Target, bacterial thioredoxin: MVQLTRENFDEEVTEAVGRVLVDFWGPGCGPCRVMESVLEAVAARHPEVKVAQLDVAEHPDIAWAFRIVSVPTLLLFRDGVPVGEIVGAVPASRVEKLLAAA

Starting binder, a nanobody (VHH): EVQLVESGGGLVQAGGSLRLSCAASGFTVSSGSTYWYRQAPGKEREWVAAINRKGRTTYADSVKGRFTISRDNSKNTVYLQMNSLKPEDTAVYYCNVFLEASNGRYESYWGQGTQVTVSS

Predicted structure:
């Protein structure tokens, strides 16, 4: 999975073509570890989708700019546009439904 | 001092056209991605159109072929040309810019919105 920073966020997300699924996570977050395992499984099934992570403790400015108020939160981007959101840890089937709707 | 100011809204008959402007001051609008959103009363805010730093444009399905987003860097302004307007396009339109600001932090700037009303 791609690790997002201030240096690569625009290149990897807002300027990317296609779908990018961004996991906003933070340290000390048990549900975030659950979502990481779910996202690894989803990424294996969907090689055409870029799966990326952003540590909200390291990059609170980016999290704030997308109005992320809790972790884990998934944002789905399509061609640089945030088009879908899931708040909280969810099973892979819910993430699959988000991807199918984009 | 950073500002985004939308203008160009108003009352128009169905089938008509309007051009919205999003004028930026205190930062360079082409340094970020610009999004147009709209929100009708009692509804959630929805994305309408986007233009990224490289000039690539993207549209919501409901407006494709009718709306065009563009950017004029010499005027530091992003436009939304809205043609073939329908009553369901009635909403407050907001412009939003996401960018790395001069202080090295990412910021999301929002305008105050401009009302578009399409009468049948």
């Amino acid at each position: 999975m791609v690790q997002l920073t201030r240096e690569n966020f625009d290149e990897e997300v807002t300027e990317a073509v296609g779908r990018v699924l961004v996991d906003f996570w933070g340290p000390g977050c048990g549900p975030c570890r659950v979502m990481e395992s779910v996202l690894e499984a989803v990424a294996a099934r969907h090689p055409e989708v870029k799966v990326a992570q952003l540590d909200v403790a390291e990059h609170p400015d980016i999290a704030w700019a997308f109005r992320i108020v809790s972790v884990p939160t998934l944002l789905l981007f399509r061609d640089g546009v945030p088009v879908g959101e899931i708040v909280g840890a969810v099973p892979a089937s819910r993430v699959e439904k988000l991807l199918a709707a984009a | 001092e950073v500002q985004l100011v939308e203008s160009g809204g108003g009352l128009v008959q169905a089938g008509g056209s309007l051009r919205l402007s999003c004028a930026a001051s205190g930062f360079t609008v082409s340094s970020g991605s610009t999004y147009w959103y709209r929100q009708a009363p009692g509804k959630e805010r929805e994305w309408v159109a986007a233009i990224n730093r490289k000039g690539r444009t993207t549209y919501a399905d409901s407006v494709k072929g009718r709306f065009t987003i563009s950017r004029d860097n010499s005027k530091n302004t992003v436009y939304l040309q809205m043609n073939s307007l329908k009553p369901e396009d009635t909403a407050v339109y907001y412009c939003n810019v996401f960018l790395e600001a001069s202080n090295g932090r990412y910021e999301s700037y929002w305008g105050q919105g401009t009302q578009v009303t399409v009468s049948s």

Residues are numbered sequentially along each chain, not by an antibody scheme. The site included the target's helical residues Phe9, Asp10, Thr14, Glu15, Asp61, Ile62, Ala65 and Phe66, nearby loop residues such as Arg6, and a strand carrying Val81 and Pro82. All three of the binder's CDR loops and part of its framework met this surface. Every structure here was modeled, and every binding effect is a prediction rather than a measurement.

## Variant 1: Ser108Trp

Binder Ser108, in CDR3, lay against target Ala65 and hydrogen-bonded to its backbone. Scored the Ser108Trp variant; predicted verdict: detrimental. No reliable pose emerged. The rigid indole may have been too bulky beside the target's helix.

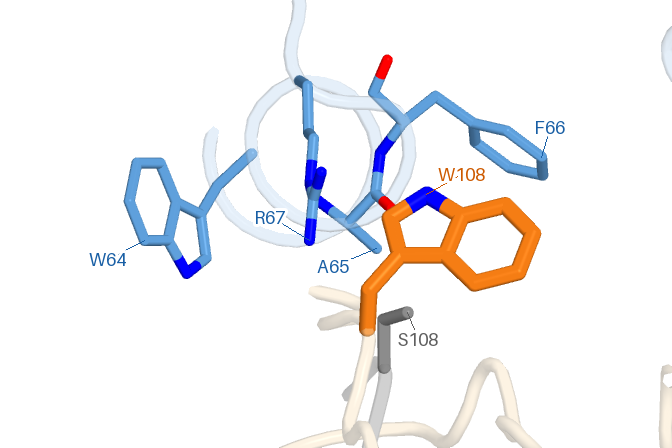
Ser108Trp overlaid on the earlier pose near target Ala65 and Phe66, with the old side chain gray, the new one orange and target residues blue. These views use one predicted model apiece and draw its polar contacts as dashes; the description keeps to bonds found in a majority of the models.

## Variant 2: Tyr35Leu/Tyr106His

Binder Tyr35, in CDR1, hydrogen-bonded to the backbone of target Gly80 and touched Val81 and Pro82. In CDR3, Tyr106 contacted target Arg6, Asp10, Asp61 and Ile62 through packing and hydrogen bonds. When Tyr35Leu/Tyr106His was modeled, the complex was destabilized. The binder could not be placed with confidence, and either lost tyrosine might have been responsible.

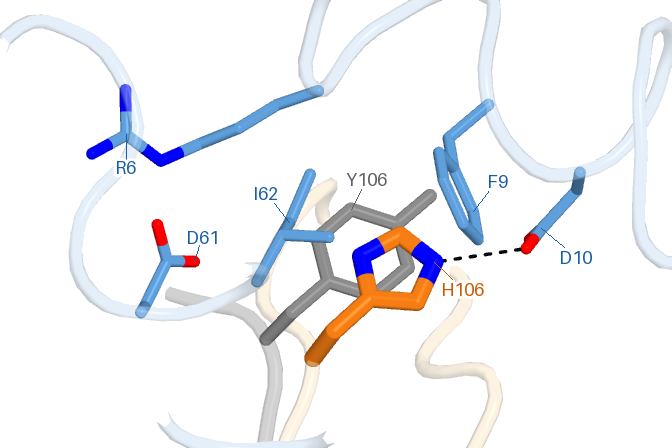
Tyr106His beside target Arg6, Asp10, Asp61 and Ile62.

## Variant 3: Arg53Gly/Arg105Pro

Binder Arg53, in CDR2, formed salt bridges with target Asp10 and Glu15. Arg105, in CDR3, touched target Asp61, close to the positive charge of target Arg6. Next to the starting design, Arg53Gly/Arg105Pro was predicted to bind worse. Its pose was uncertain. Glycine cannot form salt bridges, and proline may have distorted CDR3.

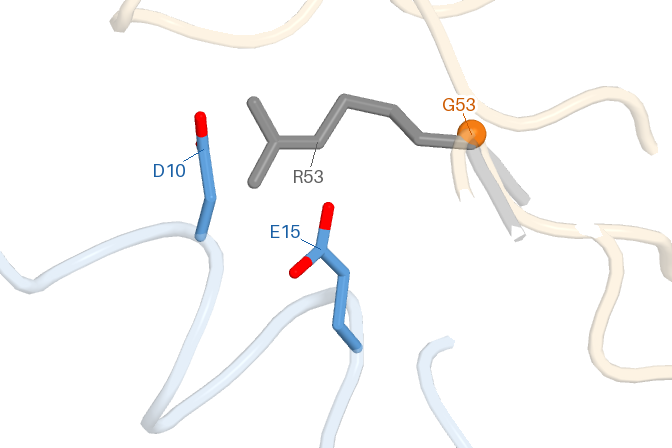
Arg53Gly beside target Asp10 and Glu15.

## Variant 4: Glu100Arg/Ser108Met

Binder Glu100, in CDR3, had no consistent target contact, while Ser108 sat on target Ala65. When Glu100Arg/Ser108Met was introduced, predicted binding improved greatly, and this became the current lead. Arg100 lay along target Arg6 and formed a salt bridge with Glu7, while Met108 covered target Ala65 and Phe66. Complementary charge and a flexible hydrophobic chain could both have helped, despite lost packing by binder Tyr35 on target Pro82 and binder Thr58 on target Val81.

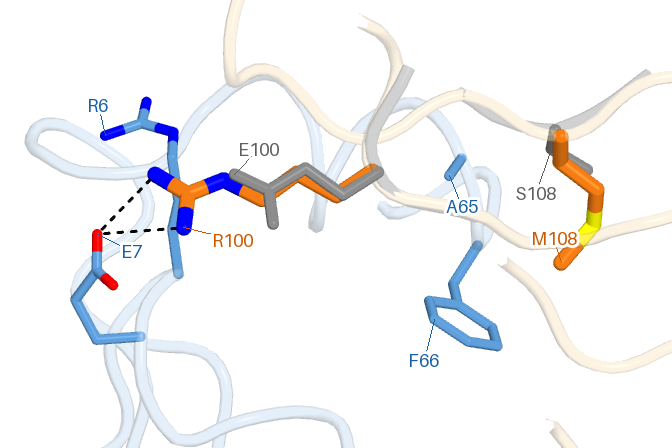
Glu100Arg and Ser108Met beside target Arg6, Glu7, Ala65 and Phe66.

## Variant 5: Ser33Thr

Binder Ser33, in CDR1, only grazed target Thr14. The binder bearing Ser33Thr was predicted to engage the target more tightly than the current lead, and replaced it. Thr33 made equally little contact, but binder Tyr35 and Thr58 regained their packing on target Pro82 and Val81. The effect was probably indirect, perhaps a steadier CDR1.

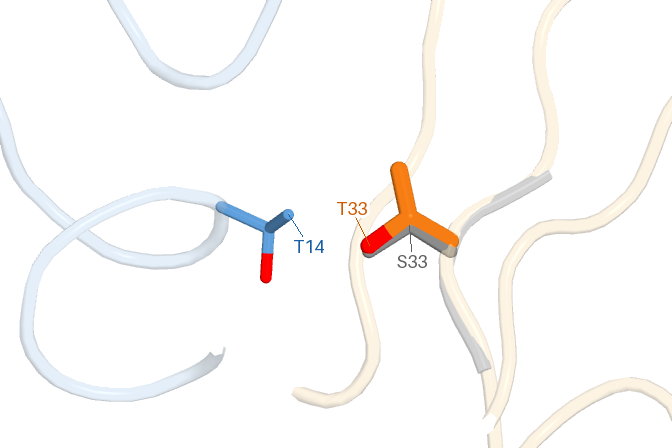
Ser33Thr beside target Thr14.

## Variant 6: Lys54Thr

Binder Lys54, in CDR2, brushed target Glu15. In the Lys54Thr variant, predicted recognition was poorer than in the current lead. Thr54 had no lasting contact, although binder Arg53 now packed against target Glu15. Positive charge near this acidic patch may have helped even without a salt bridge.

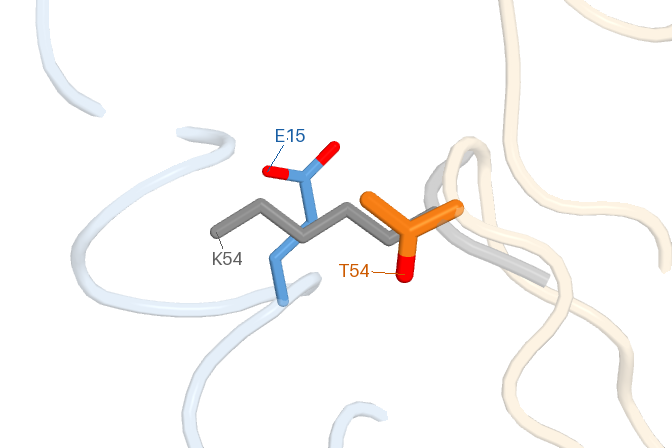
Lys54Thr beside target Glu15.

## Variant 7: Arg100Leu

Binder Arg100 rested on target Arg6 and paired with Glu7. Scored the Arg100Leu variant; predicted verdict: detrimental. Leu100 scarcely reached target Arg6, the salt bridge was gone, and binder Thr58 lost its packing on target Val81. This single mutation suggested that arginine's length and charge mattered here.

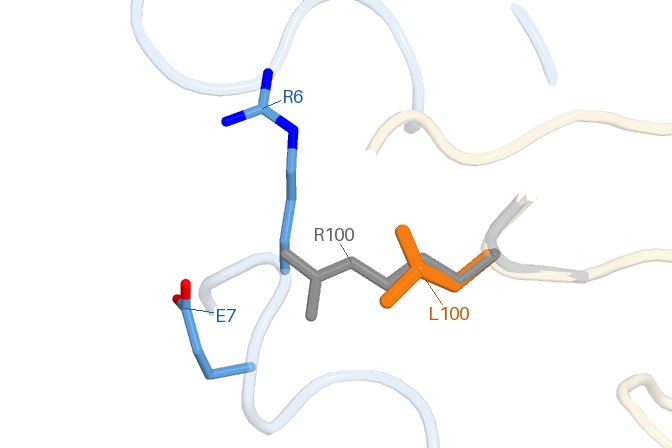
Arg100Leu beside target Arg6 and Glu7.

## Variant 8: Arg100Leu/Met108Pro

Binder Arg100 contacted target Arg6 and Glu7, and Met108 covered target Ala65 and Phe66. When Arg100Leu/Met108Pro was modeled, the complex was strongly destabilized, with no dependable pose. The decline exceeded that of Arg100Leu alone, so proline probably added a cost, through lost packing or a constrained backbone.

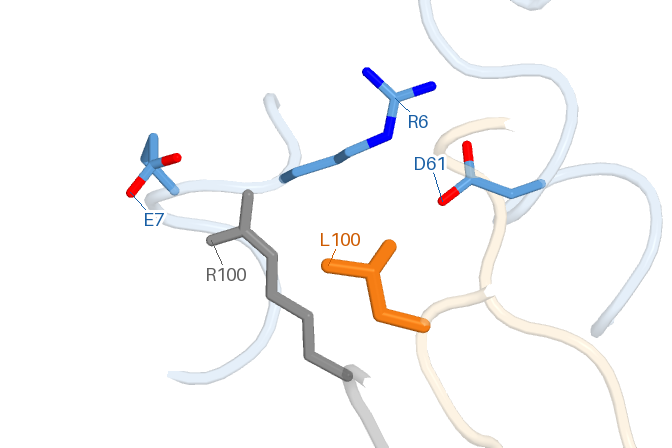
Arg100Leu overlaid on the earlier pose near target Arg6, Glu7 and Asp61.

## Variant 9: Tyr35Phe

Binder Tyr35 hydrogen-bonded to the backbone of target Gly80 and packed against Val81 and Pro82. Next to the current lead, Tyr35Phe was predicted to bind far worse. Phe35 kept the packing but lost the hydrogen bond. An aromatic ring in this spot apparently needed its hydroxyl to satisfy the nearby backbone.

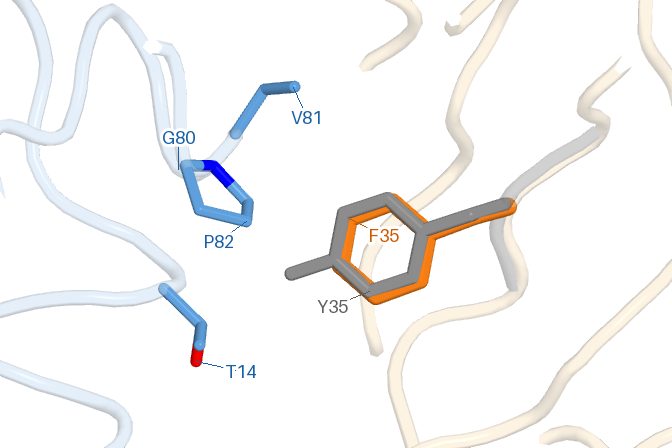
Tyr35Phe beside target Gly80, Val81 and Pro82.

## Variant 10: Arg100Gln/Gly104Met

Binder Arg100 paired with target Glu7, and Gly104, also in CDR3, made marginal contact with target Arg6. When Arg100Gln/Gly104Met was introduced, predicted binding declined sharply. Met104 gained a backbone hydrogen bond to target Arg6, but Gln100 formed no salt bridge, and binder Tyr106 lost packing on target Phe9. The missing charge, reduced loop flexibility or both could explain the drop.

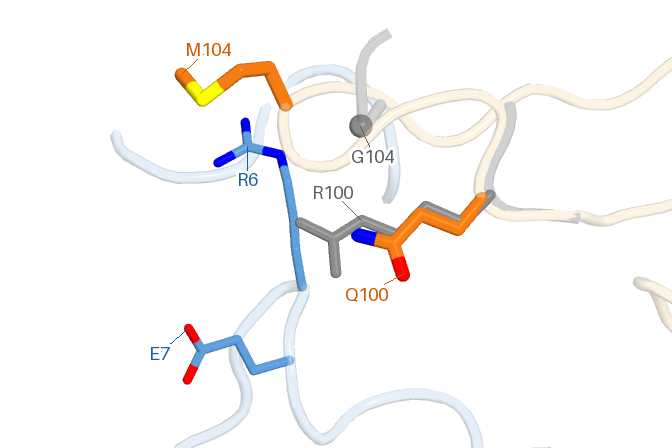
Arg100Gln and Gly104Met beside target Arg6 and Glu7.

## Variant 11: Thr58Arg/Arg100Gln

Binder Thr58, in CDR2, touched target Val81, while Arg100 contacted target Arg6 and Glu7. The binder bearing Thr58Arg/Arg100Gln was expected to engage the target much less tightly than the current lead. Arg58 formed a salt bridge with target Asp79 but approached the like-charged Arg78. That mixed gain seemingly could not offset Gln100's loss of the pairing with target Glu7.

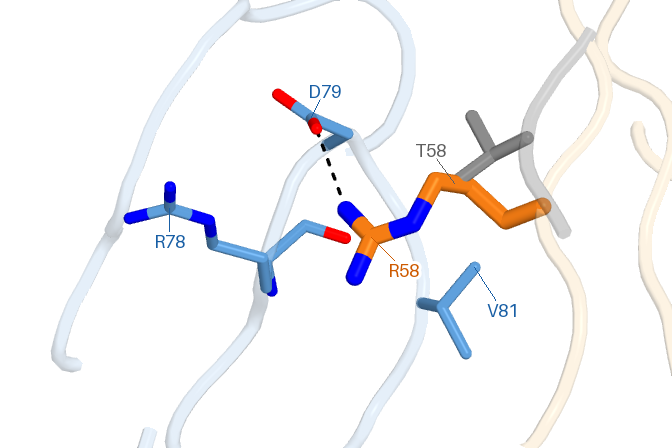
Thr58Arg beside target Arg78, Asp79 and Val81.

## Variant 12: Arg105Lys

In the current lead, binder Arg105 formed a salt bridge with target Asp61 while sitting near target Arg6. In the Arg105Lys variant, predicted recognition was about equal, and the lead was kept. Lys105 still touched target Asp61, with neither the salt bridge nor the close like charge. Those losses may have canceled.

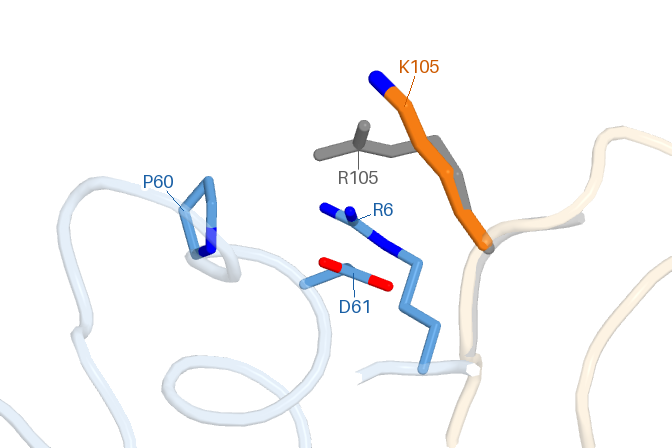
Arg105Lys beside target Arg6, Pro60 and Asp61.

## Variant 13: Tyr35Ile/Arg105Tyr

Binder Tyr35 contacted target Gly80, Val81 and Pro82, and Arg105 lay between target Asp61 and Arg6. Scored the Tyr35Ile/Arg105Tyr variant; predicted verdict: beneficial. It became the current lead.

Tyr105 packed against both target residues without charge repulsion. Ile35 kept only target Val81, while binder Trp47 gained Val83 and binder Thr58 left Val81. The hydrogen bond to target Gly80 was therefore dispensable in this combination, perhaps because a smaller side chain let the surfaces settle differently. Neither mutation was tested alone.

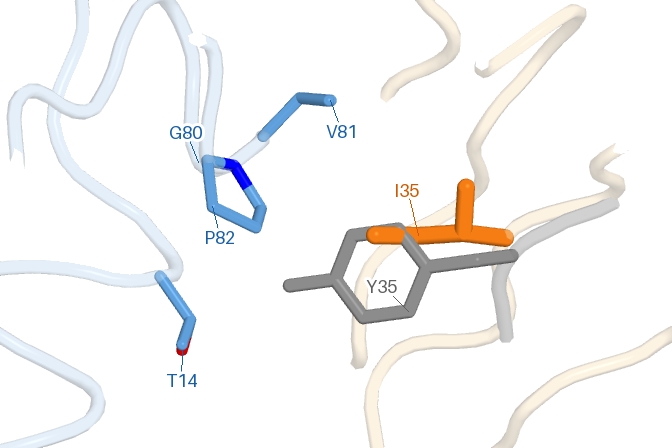
Tyr35Ile beside target Gly80, Val81 and Pro82.

## Variant 14: Arg56Val/Tyr106Thr

Binder Arg56, in CDR2, hydrogen-bonded to the backbone of target Ala16 and touched Val17. Tyr106 sat among target Arg6, Phe9, Asp10, Asp61 and Ile62. When Arg56Val/Tyr106Thr was modeled, the complex was severely destabilized. No convincing pose was found, plausibly because both replacements were too short to reach the old partners.

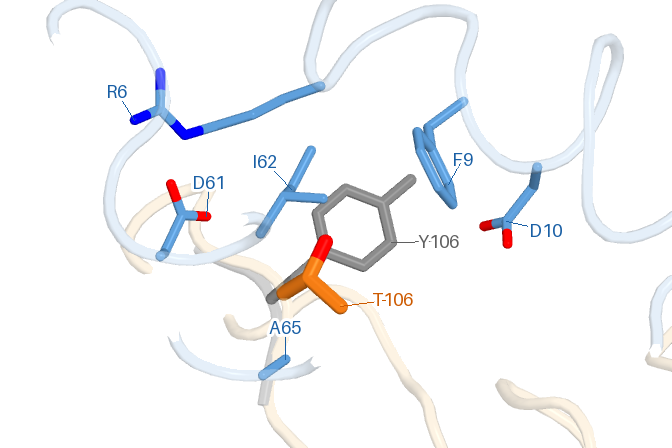
Tyr106Thr overlaid on the earlier pose near target Arg6, Phe9, Asp10 and Ile62.

## Variant 15: Arg53Gly/Tyr105Val

Binder Arg53 paired with target Asp10 and Glu15, and Tyr105 lay on target Arg6 and Asp61. Next to the current lead, Arg53Gly/Tyr105Val was predicted to bind much worse. Gly53 formed no salt bridges, Val105 reached only target Asp61, and binder Tyr106 lost its hydrogen bond to target Asp10. Leaving that acid without either partner was a likely cost.

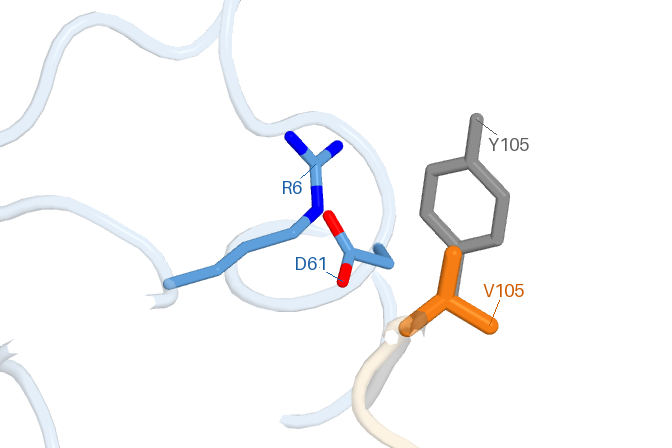
Tyr105Val beside target Arg6 and Asp61.

## Variant 16: Tyr105Leu/Tyr106Arg

Binder Tyr105 touched target Arg6 and Asp61, while Tyr106 packed on target Arg6, Phe9, Asp10 and Ile62. When Tyr105Leu/Tyr106Arg was introduced, predicted binding declined. Leu105 kept both contacts. Arg106 formed a salt bridge with target Asp10 but no longer reached Phe9, and binder Arg100 shifted its packing from target Arg6 to Glu7. The added charge pair apparently did not make up for the two lost rings.

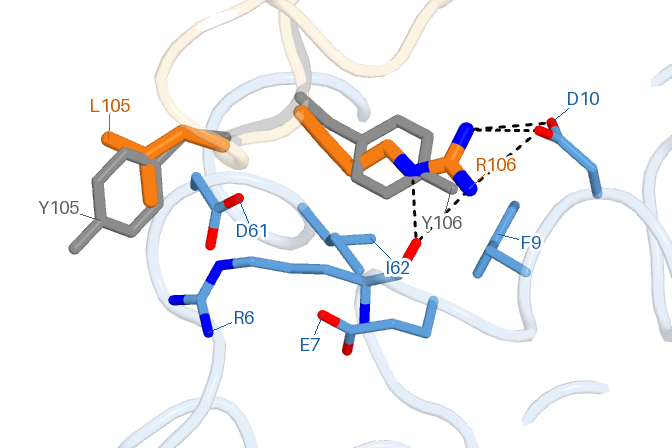
Tyr105Leu and Tyr106Arg beside target Arg6, Phe9, Asp10 and Asp61.

## Variant 17: Arg56Tyr/Met108Phe

Binder Arg56 contacted target Ala16 and Val17, and Met108 covered target Ala65 and Phe66. The binder bearing Arg56Tyr/Met108Phe was predicted to engage the target far less tightly than the current lead. Its placement was unresolved. Rigid rings may have fit poorly where flexible chains had been, echoing Ser108Trp, though either mutation could have been the cause.

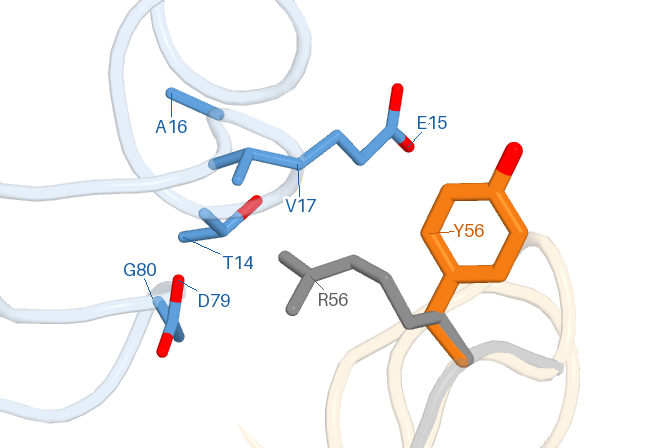
Arg56Tyr overlaid on the earlier pose near target Glu15, Ala16 and Val17.

## Variant 18: Asn52Asp/Tyr105Met

Binder Asn52, in CDR2, lightly touched target Thr14 and Glu15, while Tyr105 lay on target Arg6 and Asp61. In the Asn52Asp/Tyr105Met variant, predicted recognition was much poorer. Met105 retained both contacts, but Asp52 pressed against target Glu15, and binder Arg45 came near target Arg67. These like charges may have outweighed new hydrogen bonds from binder Arg56 to the target's backbone.

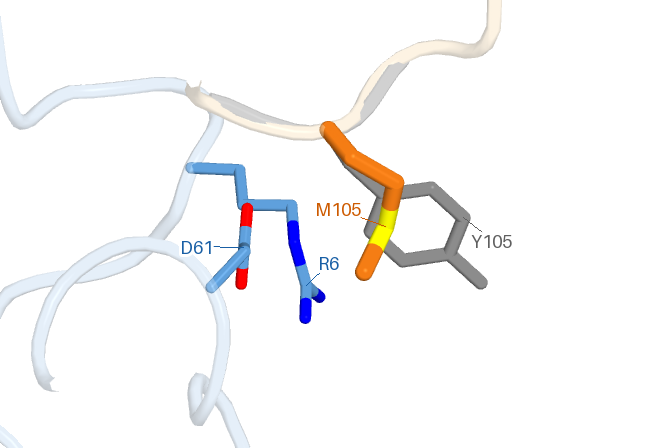
Tyr105Met beside target Arg6 and Asp61.

## Variant 19: Tyr106Gln

Binder Tyr106 packed on target Arg6, Phe9, Asp10 and Ile62, and hydrogen-bonded to Arg6, Asp10 and Asp61. Scored the Tyr106Gln variant; predicted verdict: strongly detrimental. Gln106 kept the bonds to target Arg6 and Asp61 but lost contact with Phe9 and Asp10, and binder Arg100 again shifted its packing toward target Glu7. Tyrosine probably suited this pocket by offering a ring and a polar tip together.

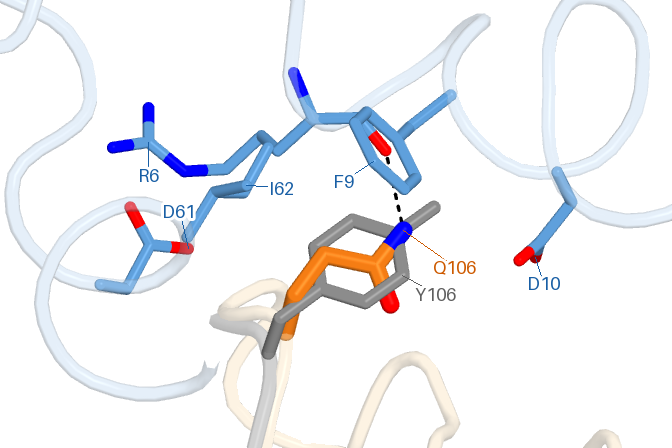
Tyr106Gln beside target Arg6, Phe9, Asp10 and Ile62.

## Final design

The best design was variant 13, carrying Ser33Thr/Tyr35Ile/Glu100Arg/Arg105Tyr/Ser108Met. It had a confidently modeled interface and was predicted to bind far better than the start.

Final sequence: EVQLVESGGGLVQAGGSLRLSCAASGFTVSSGTTIWYRQAPGKEREWVAAINRKGRTTYADSVKGRFTISRDNSKNTVYLQMNSLKPEDTAVYYCNVFLRASNGYYEMYWGQGTQVTVSS

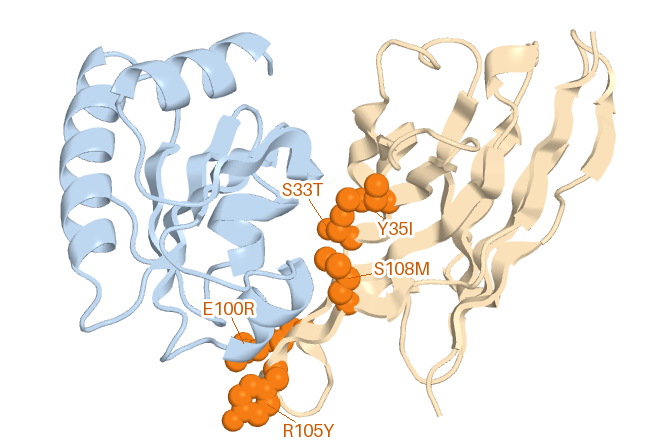
The final complex, with the target pale blue, the binder pale orange and side chains that differ from the start as orange spheres.

## What this target wants

The predictions favored a CDR3 that combined aromatic and flexible hydrophobic side chains. Binder Tyr106 filled the pocket at target Arg6, Phe9, Asp10 and Ile62, and Met108 covered target Ala65 and Phe66. Binder Phe98, never mutated, packed on target Phe9, Thr14, Ala65 and Phe66.

Around this core, the models favored positive charge facing the target's acids: binder Arg100 at Glu7, Arg53 at Asp10 and Glu15, and Lys54 nearby. Binder Arg56 reached the backbone of target Ala16, and Thr33 seemed to help indirectly. Neutral Tyr105, between target Arg6 and Asp61, and Ile35, beside Trp47 on target Val81, were favored as a pair.

The predictions argued against replacing binder Tyr106, removing the charge at 100 or 54, and placing phenylalanine at 35 or tryptophan at 108. Proline in CDR3, glycine at 53, replacements of Arg56 and an acid at 52 also fared poorly, though only in combination with other mutations.